# Designing an antibody Fv against HPr

The target is the phosphocarrier protein HPr from Bacillota.

Target sequence: MQKLTYKVKKMVGIHARPASALAQFARMYQSDIKLYCQNRCANAKRMVEIMELSIHKDEEILFEICGEDECRVVKALQQYCHSYL

Starting Fv, with heavy (HC) and light (LC) chains each numbered sequentially: VH: QVQLVQSGAEVKKPGSSVKVSCKASGGSISKLAISWVRQAPGQGLEWMGWIYRIFDATNYAQKFQGRVIITADESSNTAYMELNSLKSEDTAVYYCAKAEEYKDEDDDDDIVYIVTIWGQGTMVTVSS VL: DIVLTQTPLSLPVSLGDQASISCRSSQSLDDADYGGDLHWYLQKPGQSPKLLIYKASNRFSGVPDRFSGSGSGTDFTLKISRVEAEDLGVYFCSQESFFAPVTFGAGTKLELK

A model of the two together, with the target as the first chain:
């Protein structure tokens, strides 16, 4: 299992378009990816579940990554967060 | 603005391979989503795959899975598409194309991902 | 995979005519788990495709206002209010997303009668 925490900086909130982009990104990888905000959990491959977390700017999020490519995924997600979140 | 310049036309025999290059200027190839699209004479556009080097990610259209290899070399700022086991049906113009992130000035969170930049195309002719 | 179906495949016109081209998606592009956008390109003979309309209805920079796009869900339309000679060529719709495969329609050839 790999973990990544990140503080949202670049957007007011993770609504439909940012949630869709994150879900599509996550679907490229084999690992299971869970996204947490304030102890609520989403499947990061599901746009609707990400939106239900109601993530806003300056909130901390946690990714939990589990799978055979998890080390590759944590590096990719770190770059994703830096570029888009 | 990013510009994409492709390698020159090639004539190949059936069963061989071709490797088309796509050199970027005005931006780093590793931070670009580079698609490869082909067009047989008189036919439509056929997406082959893309590479997004910063995310260590490639995606290939199912038709080309196993025959196409898309790579990027950061030191030369160049993407490559290699197509193996060529057939006459692979005769086409091959394009590299880059998607741009288009941000609406009035909505900080509304990013649209659009292919706006195309290379000039590379004609590959496969003939006996 | 998304399939885009364009109609007509050939559209003969006279200069000054209105033209209308349809693109139908096999899935709704408004689906909550799928957020792809529909775009329109023009390819003139011997040239690379060039973007005309993005996100169904937005004209790209430098595109004349005689081009307009509309539609949502599965049904999309490109209209040209008064066809000019420079508008002749093949029009493609595409669906594009951040990290999913790209899909193109088969194309509509706009040509003189």
């Amino acid at each position: 299992m790999q973990k990544l925490t990140y503080k949202v900086k670049k957007m007011v909130g993770i609504h439909a378009r940012p949630a869709s982009a994150l879900a599509q990104f996550a679907r490229m990888y084999q690992s299971d990816i869970k996204l947490y905000c304030q102890n609520r959990c989403a499947n990061a491959k599901r746009m609707v579940e990400i939106m239900e977390l109601s993530i806003h700017k300056d909130e901390e999020i946690l990714f939990e990554i589990c799978g055979e490519d998890e080390c590759r995924v944590v590096k990719a997600l770190q770059q994703y967060c830096h570029s888009y979140l | 603005q990013v510009q994409l310049v492709q390698s020159g036309a090639e004539v190949k025999k059936p069963g061989s391979s071709v490797k088309v290059s796509c050199k970027a200027s005005g931006g780093s190839i590793s931070k670009l989503a580079i698609s490869w699209v082909r067009q047989a004479p008189g036919q439509g556009l056929e997406w082959m795959g893309w590479i997004y080097r910063i995310f260590d990610a490639t995606n290939y259209a199912q038709k080309f899975q196993g025959r196409v290899i898309i790579t990027a070399d950061e030191s030369s700022n160049t993407a490559y598409m290699e197509l193996n086991s060529l057939k006459s049906e692979d005769t086409a113009v091959y394009y590299c194309a880059k998607a741009e992130e288009y941000k609406d000035e009035d909505d900080d969170d509304d990013i649209v991902y659009i292919v706006t930049i195309w290379g000039q195309g590379t004609m590959v002719t496969v003939s006996s | 995979d998304i399939v885009l179906t364009q109609t007509p495949l050939s559209l003969p016109v006279s200069l000054g005519d209105q033209a209308s081209i349809s693109c139908r998606s096999s899935q709704s592009l408004d689906d909550a788990d799928y957020g792809g956008d529909l775009h329109w390109y023009l390819q003139k003979p011997g040239q690379s495709p060039k973007l005309l309309i993005y996100k169904a209805s937005n004209r790209f920079s430098g595109v004349p206002d005689r081009f307009s796009g509309s539609g949502s869900g599965t049904d999309f339309t490109l209209k040209i209010s008064r066809v000019e000679a420079e508008d002749l060529g093949v029009y493609f719709c595409s669906q594009e997303s951040f990290f999913a495969p790209v899909t193109f329609g088969a194309g509509t050839k706009l040509e003189l009668k």

Every structure and binding effect here is a model's prediction, not a measurement.

## CDR-H2 and the light-chain loops

In trial 1, modelling HC p.Phe55Thr, HC p.Asp109Thr and LC p.Gly35Ser suggests poorer binding than the starting design. HC Phe55 lies against the target's Phe25, Gln79, Tyr80 and Tyr84 and makes a backbone hydrogen bond with its Tyr29. The small threonine keeps only Phe25. HC Thr109 loses target His15, and these losses apparently outweigh the new contacts of LC Ser35 with target Ala16, Ser20 and Met47.

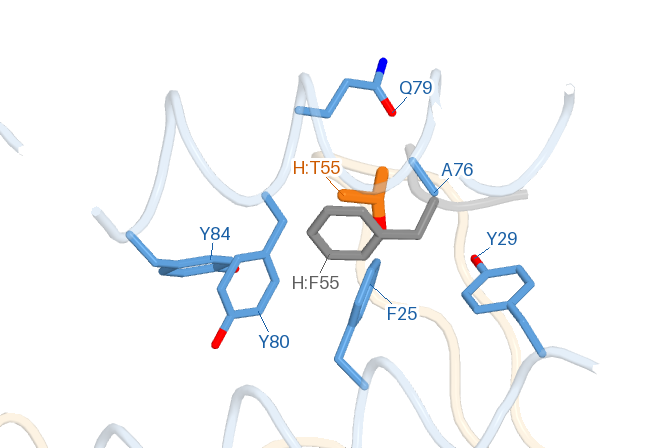
HC p.Phe55Thr near target Phe25, Gln79, Tyr80 and Tyr84, with the old side chain gray, the new one orange and target residues blue. Throughout, dashed lines are the polar contacts of just the one model drawn; the discussion ignores those that don't recur across predictions.

For trial 2, with HC p.Ala57Phe, LC p.Ala32Val and LC p.Phe99Val, the interface is predicted to bind far worse. No reliable pose emerges, so explanations are tentative. LC Phe99 in CDR-L3 normally covers target Ala21, Gln24, Phe25, Met28 and Tyr80, a span valine probably cannot match. A ring at HC 57 might also crowd target Met28.

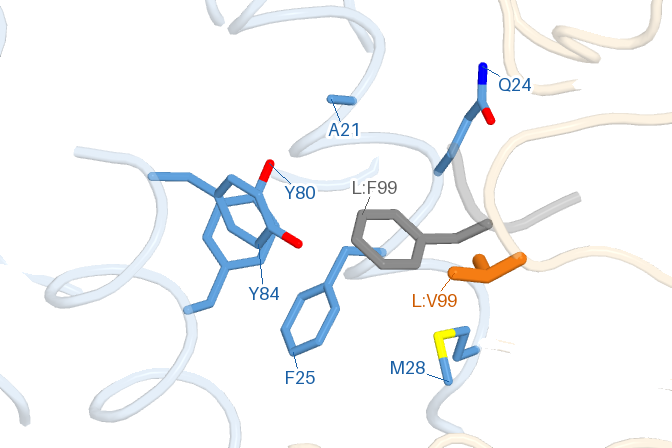
LC p.Phe99Val near target Ala21, Gln24, Phe25, Met28 and Tyr80.

## Polar contacts around the interface

As for trial 3, HC p.Trp50Gln, HC p.Glu101Asn and HC p.Asp109Ser leave the binder with weaker predicted binding. HC 50 makes no lasting contact either way. In CDR-H3, the shorter Asn101 still touches target Tyr84 but loses the hydrogen bond to it. HC Ser109 gives up target His15 and only grazes its neighbours.

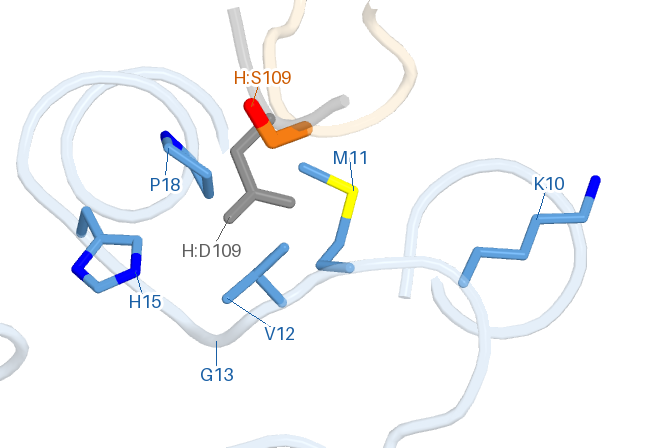
HC p.Asp109Ser near target Met11, Val12, His15 and Pro18.

If HC p.Asp56Ser, LC p.Asp33Gln and LC p.Phe98Tyr are introduced in trial 4, binding is expected to weaken. Neutralizing the two aspartates removes salt bridges from HC 56 to target Arg72 and from LC 33 to target Arg46, a plausible cost. LC Tyr98 stays on target Ala21 but loses the backbone hydrogen bond with Gln24.

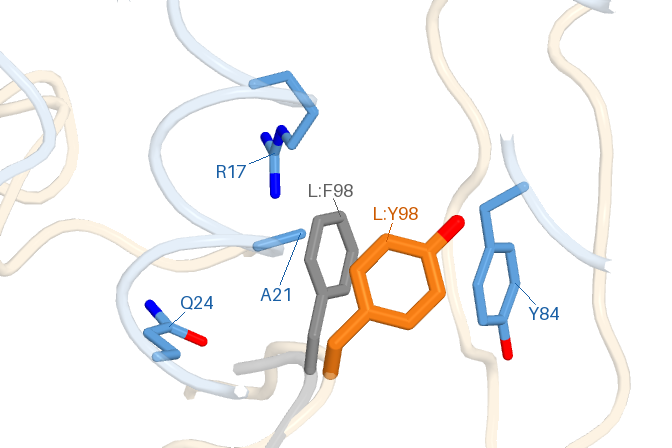
LC p.Phe98Tyr near target Arg17, Ala21, Gln24 and Tyr84.

## HC position 55 and LC position 33

As a result of HC p.Phe55Tyr and LC p.Asp33Glu in trial 5, predicted affinity is gained, and this variant becomes the current lead. HC Tyr55 preserves the aromatic packing on target Phe25, Gln79 and Tyr80, though not Tyr84. In CDR-L1, the longer Glu33 forms salt bridges with both target Arg27 and Arg46, where aspartate bridged only Arg46. The extra reach may help, but neither substitution is tested alone.

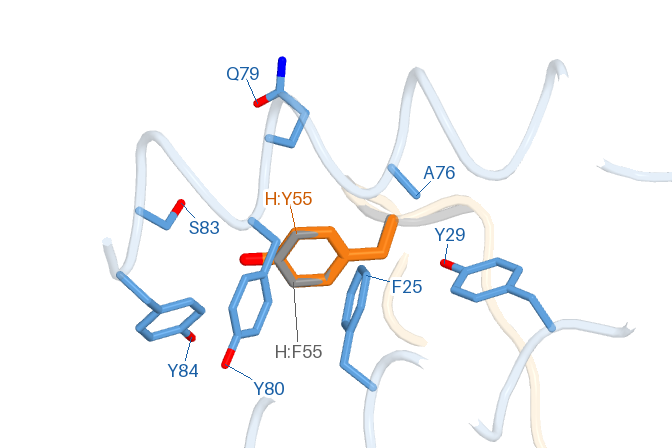
HC p.Phe55Tyr near target Phe25, Tyr29, Gln79 and Tyr80.

Evaluating HC p.Tyr55Arg, LC p.Asp37Leu and LC p.Phe98Met in trial 6 suggests much poorer binding than the current lead. The model cannot place this variant with confidence. Arginine would bring a charge into a largely aromatic patch, while LC Leu37 cannot maintain the salt bridge with target Arg17. LC Met98 also removes a ring from target Arg17 and Ala21.

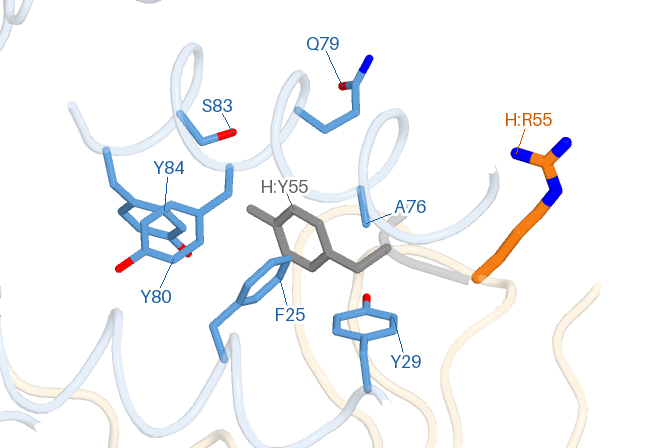
HC p.Tyr55Arg, laid onto the earlier design's pose, near target Phe25, Tyr29, Gln79 and Tyr80.

For the trial 7 variant, HC p.Tyr55Leu with LC p.Glu33Lys and LC p.Phe99Met, the modelled interface binds far worse. HC Leu55 loses target Tyr80, and LC Met99 retains only target Met28. LC Lys33 loses both salt bridges, as expected for a positive charge replacing a negative one beside arginines. Hydrogen bonds from CDR-L3 to target Gln24 disappear too.

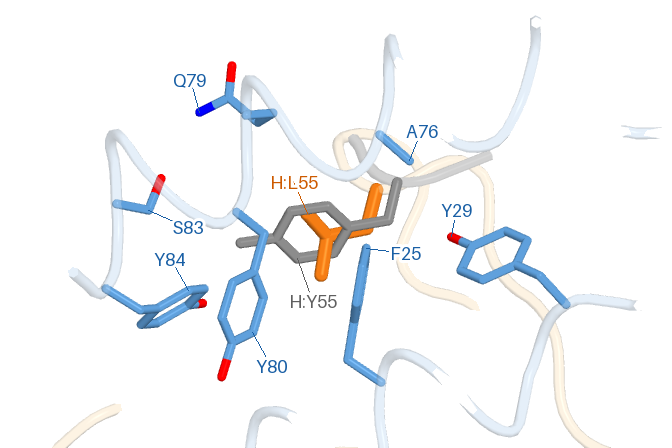
HC p.Tyr55Leu near target Phe25, Tyr29, Gln79 and Tyr80.

## CDR-H3 beside target Arg17 and Tyr84

With HC p.Leu32Gly, HC p.Asp110Phe and HC p.Ile111Pro in trial 8, the binder ends up with better predicted binding, and all three substitutions enter the current lead. HC Asp110 contacts only target Arg17, forming a salt bridge. Phenylalanine gives up that bridge but spreads across target Met11, Arg17, Pro18, Ala21 and Tyr84, suggesting that this mostly nonpolar surface suits a ring. HC Pro111 loses a backbone hydrogen bond with target Arg17, and HC 32 has no stable contact before or after. Either could still influence loop shape.

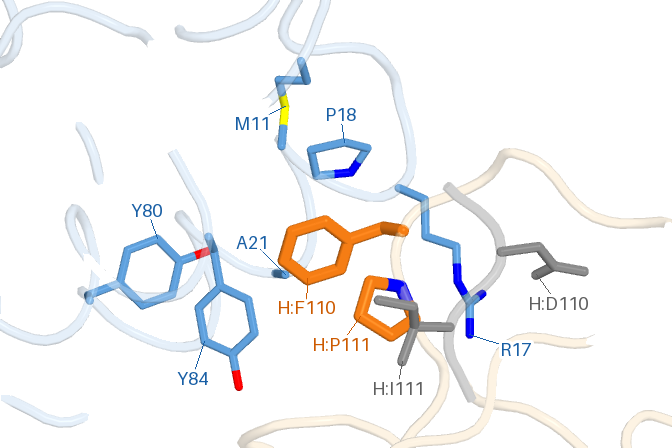
HC p.Asp110Phe and HC p.Ile111Pro, with the old binder laid onto the new pose, near target Met11, Arg17, Pro18, Ala21 and Tyr84.

If trial 9 introduces HC p.Phe110Thr, HC p.Tyr113Phe and LC p.Phe98Ile, predicted binding weakens. HC Thr110 reaches only target Arg17, consistent with this site needing a broad side chain. HC Phe113 lacks the hydroxyl that bonded to target Tyr84, and HC Glu101 also loses its hold there. LC Ile98 keeps target Tyr84 and adds Ala21, apparently without compensating.

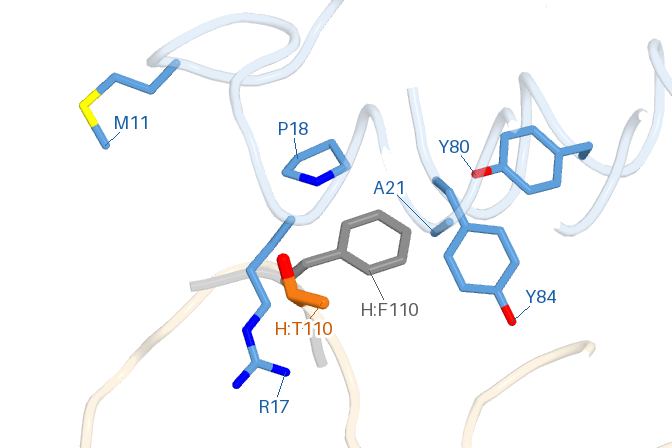
HC p.Phe110Thr near target Met11, Arg17, Pro18, Ala21 and Tyr84.

## CDR-H2 against the target helices

As a result of HC p.Ile54Pro, HC p.Tyr55Asn and HC p.Glu101Trp in trial 10, much predicted affinity is lost. No dependable pose is found. Proline may distort CDR-H2 beside target Gln79, asparagine offers little nonpolar surface, and tryptophan cannot accept a hydrogen bond from target Tyr84 as glutamate can.

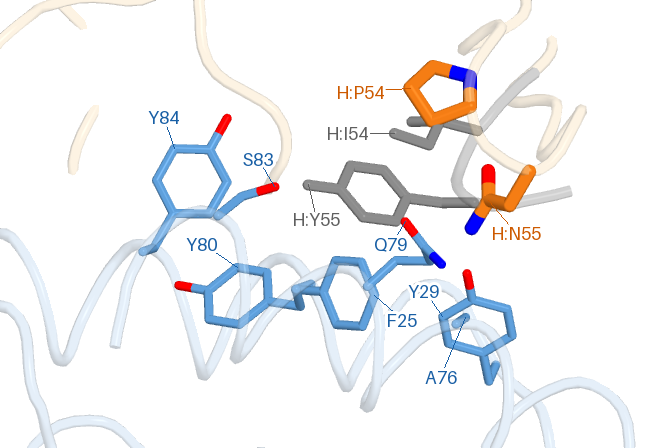
HC p.Ile54Pro and HC p.Tyr55Asn, laid onto the earlier design's pose, near target Phe25, Gln79 and Tyr80.

Modelling HC p.Tyr55Trp, LC p.Glu33Tyr and LC p.Phe99Thr in trial 11 suggests far poorer binding. HC Trp55 keeps target Phe25 but trades Ala76, Gln79 and Tyr80 for Met28 and Tyr84, so the larger ring sits differently. LC Tyr33 forms no salt bridges. LC Thr99 hydrogen-bonds with target Gln24 but packs only against Met28.

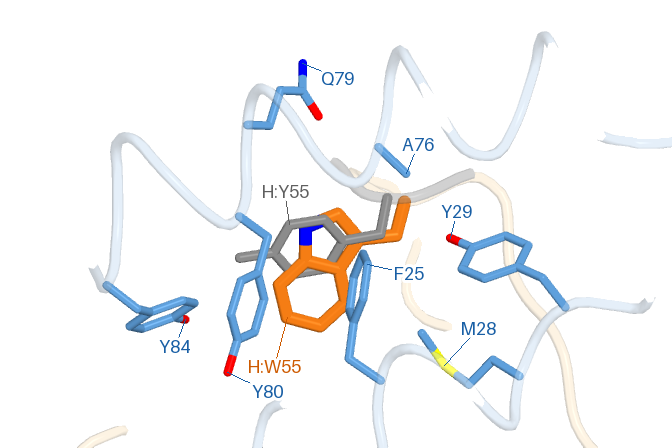
HC p.Tyr55Trp near target Phe25, Met28, Gln79, Tyr80 and Tyr84.

For trial 12, combining HC p.Tyr55Leu and LC p.Glu33Thr, the interface is computed to bind much worse. Leucine retains target Phe25, Gln79 and Tyr80 but loses Ala76 and the backbone hydrogen bond with Tyr29. LC Thr33 abandons both target arginines. Unlike trial 7, this variant keeps LC Phe99, so the other two positions suffice for a large predicted loss.

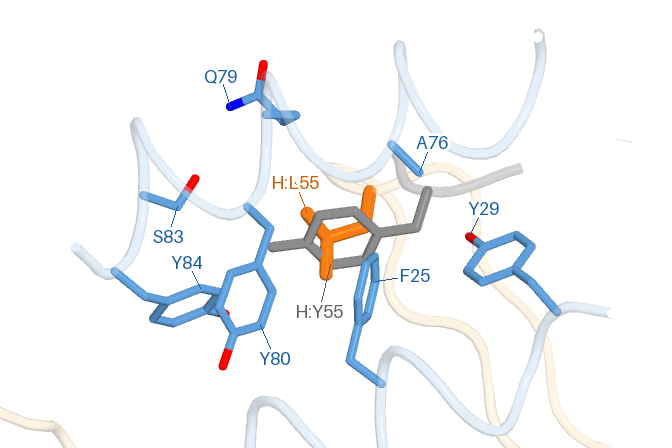
HC p.Tyr55Leu near target Phe25, Tyr29, Ala76, Gln79 and Tyr80.

As for HC p.Tyr55Phe with HC p.Asp109Trp in trial 13, the binder is expected to end up binding worse. HC Phe55 exchanges target Ala76 for Tyr84. HC Trp109 reaches target Lys10 and Tyr84, where aspartate had no steady partner, while HC Glu101 stops packing against target Tyr84. These mixed changes do not clearly explain the decline.

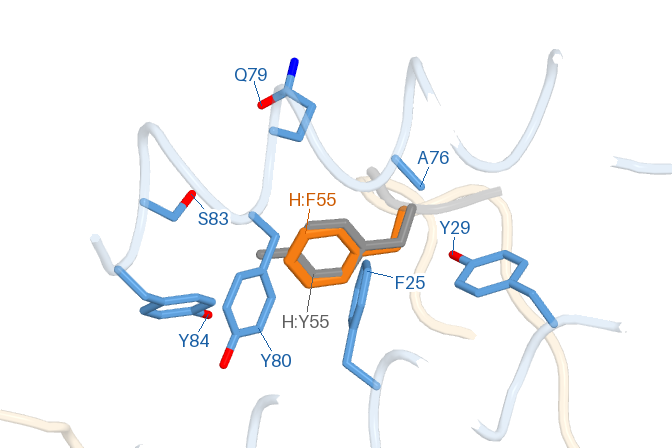
HC p.Tyr55Phe near target Phe25, Ala76, Gln79, Tyr80 and Tyr84.

## LC position 35 and HC position 54

If HC p.Ile54Tyr, HC p.Tyr113Ile and LC p.Gly35Met are introduced in trial 14, binding is predicted to improve, giving a new current lead. Glycine at LC 35 scarcely meets the target, whereas the long, flexible methionine settles against target Ala16, Arg17, Ser20 and Met47. HC Tyr54 keeps the contact with target Gln79, and HC Ile113 loses the hydrogen bond to target Tyr84. Elsewhere, HC Tyr55 gains a hydrogen bond to target Ser83 and HC Asp109 a salt bridge with target Arg17, while LC Glu33 loses its bridge to target Arg27. The methionine packing is a plausible contributor, though it is not isolated.

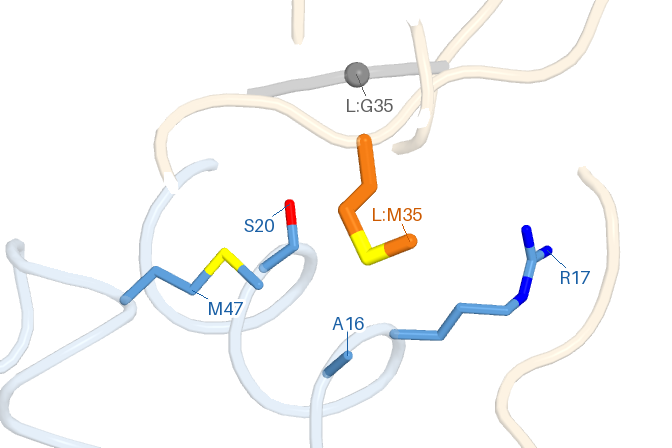
LC p.Gly35Met, with the old binder laid onto the new pose, near target Ala16, Arg17, Ser20 and Met47.

As a result of HC p.Tyr54Leu, LC p.Glu96Gln and LC p.Ala100Gly in trial 15, predicted affinity is neither gained nor lost, and the current lead stands. HC Leu54 still rests on target Gln79, and LC 96 stays out of steady contact. LC Gly100 loses packing on target Gln24 but keeps the backbone hydrogen bond. HC Asp104 replaces HC Asp109 in bridging to target Arg17.

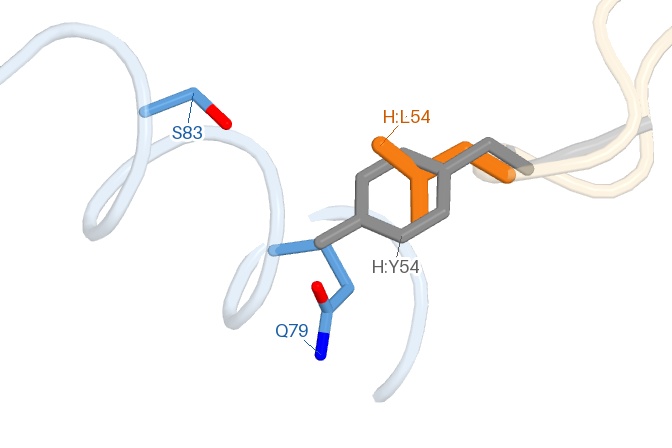
HC p.Tyr54Leu near target Gln79 and Ser83.

## What HPr wants from a binder

The best design overall comes from trial 14 and carries the substitutions of trials 5, 8 and 14. Its modelled interface is confident, and it is predicted to bind far better than the starting design.

Final sequence: VH: QVQLVQSGAEVKKPGSSVKVSCKASGGSISKGAISWVRQAPGQGLEWMGWIYRYYDATNYAQKFQGRVIITADESSNTAYMELNSLKSEDTAVYYCAKAEEYKDEDDDDFPVIIVTIWGQGTMVTVSS VL: DIVLTQTPLSLPVSLGDQASISCRSSQSLDDAEYMGDLHWYLQKPGQSPKLLIYKASNRFSGVPDRFSGSGSGTDFTLKISRVEAEDLGVYFCSQESFFAPVTFGAGTKLELK

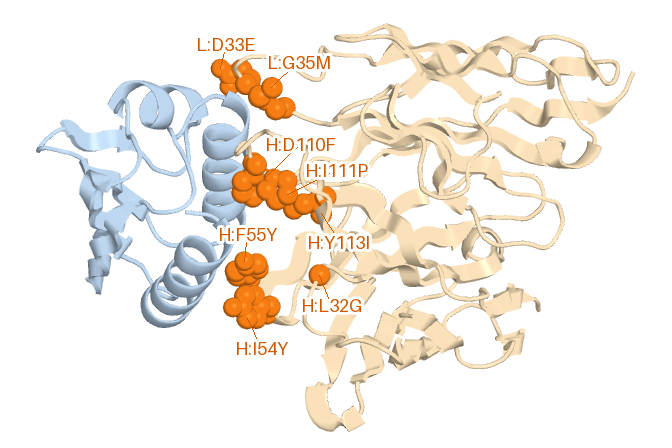
The final complex, with the target pale blue, the binder pale orange and side chains that differ from the start as orange spheres.

Because substitutions come in groups, preferences at single positions are inferences. The predictions favor three aromatic anchors: HC Tyr55 against target Phe25, Gln79 and Tyr80; LC Phe99 across target Ala21, Phe25 and Met28; and HC Phe110 over target Met11, Pro18 and Tyr84. They also favor a long nonpolar side chain at LC 35, while HC 54 appears to accept either tyrosine or leucine.

Around this core, the predictions favor acidic residues at LC 37 and HC 109 near target Arg17, HC Glu101 bonded to target Tyr84, and CDR-L3 hydrogen bonds with target Gln24. An acid at LC 33 also seems worth keeping, although its salt bridges do not persist in the final model. The changes to avoid are shrinking the aromatic anchors, putting a charge or tryptophan at HC 55, and placing a positive charge at LC 33 beside the target's arginines.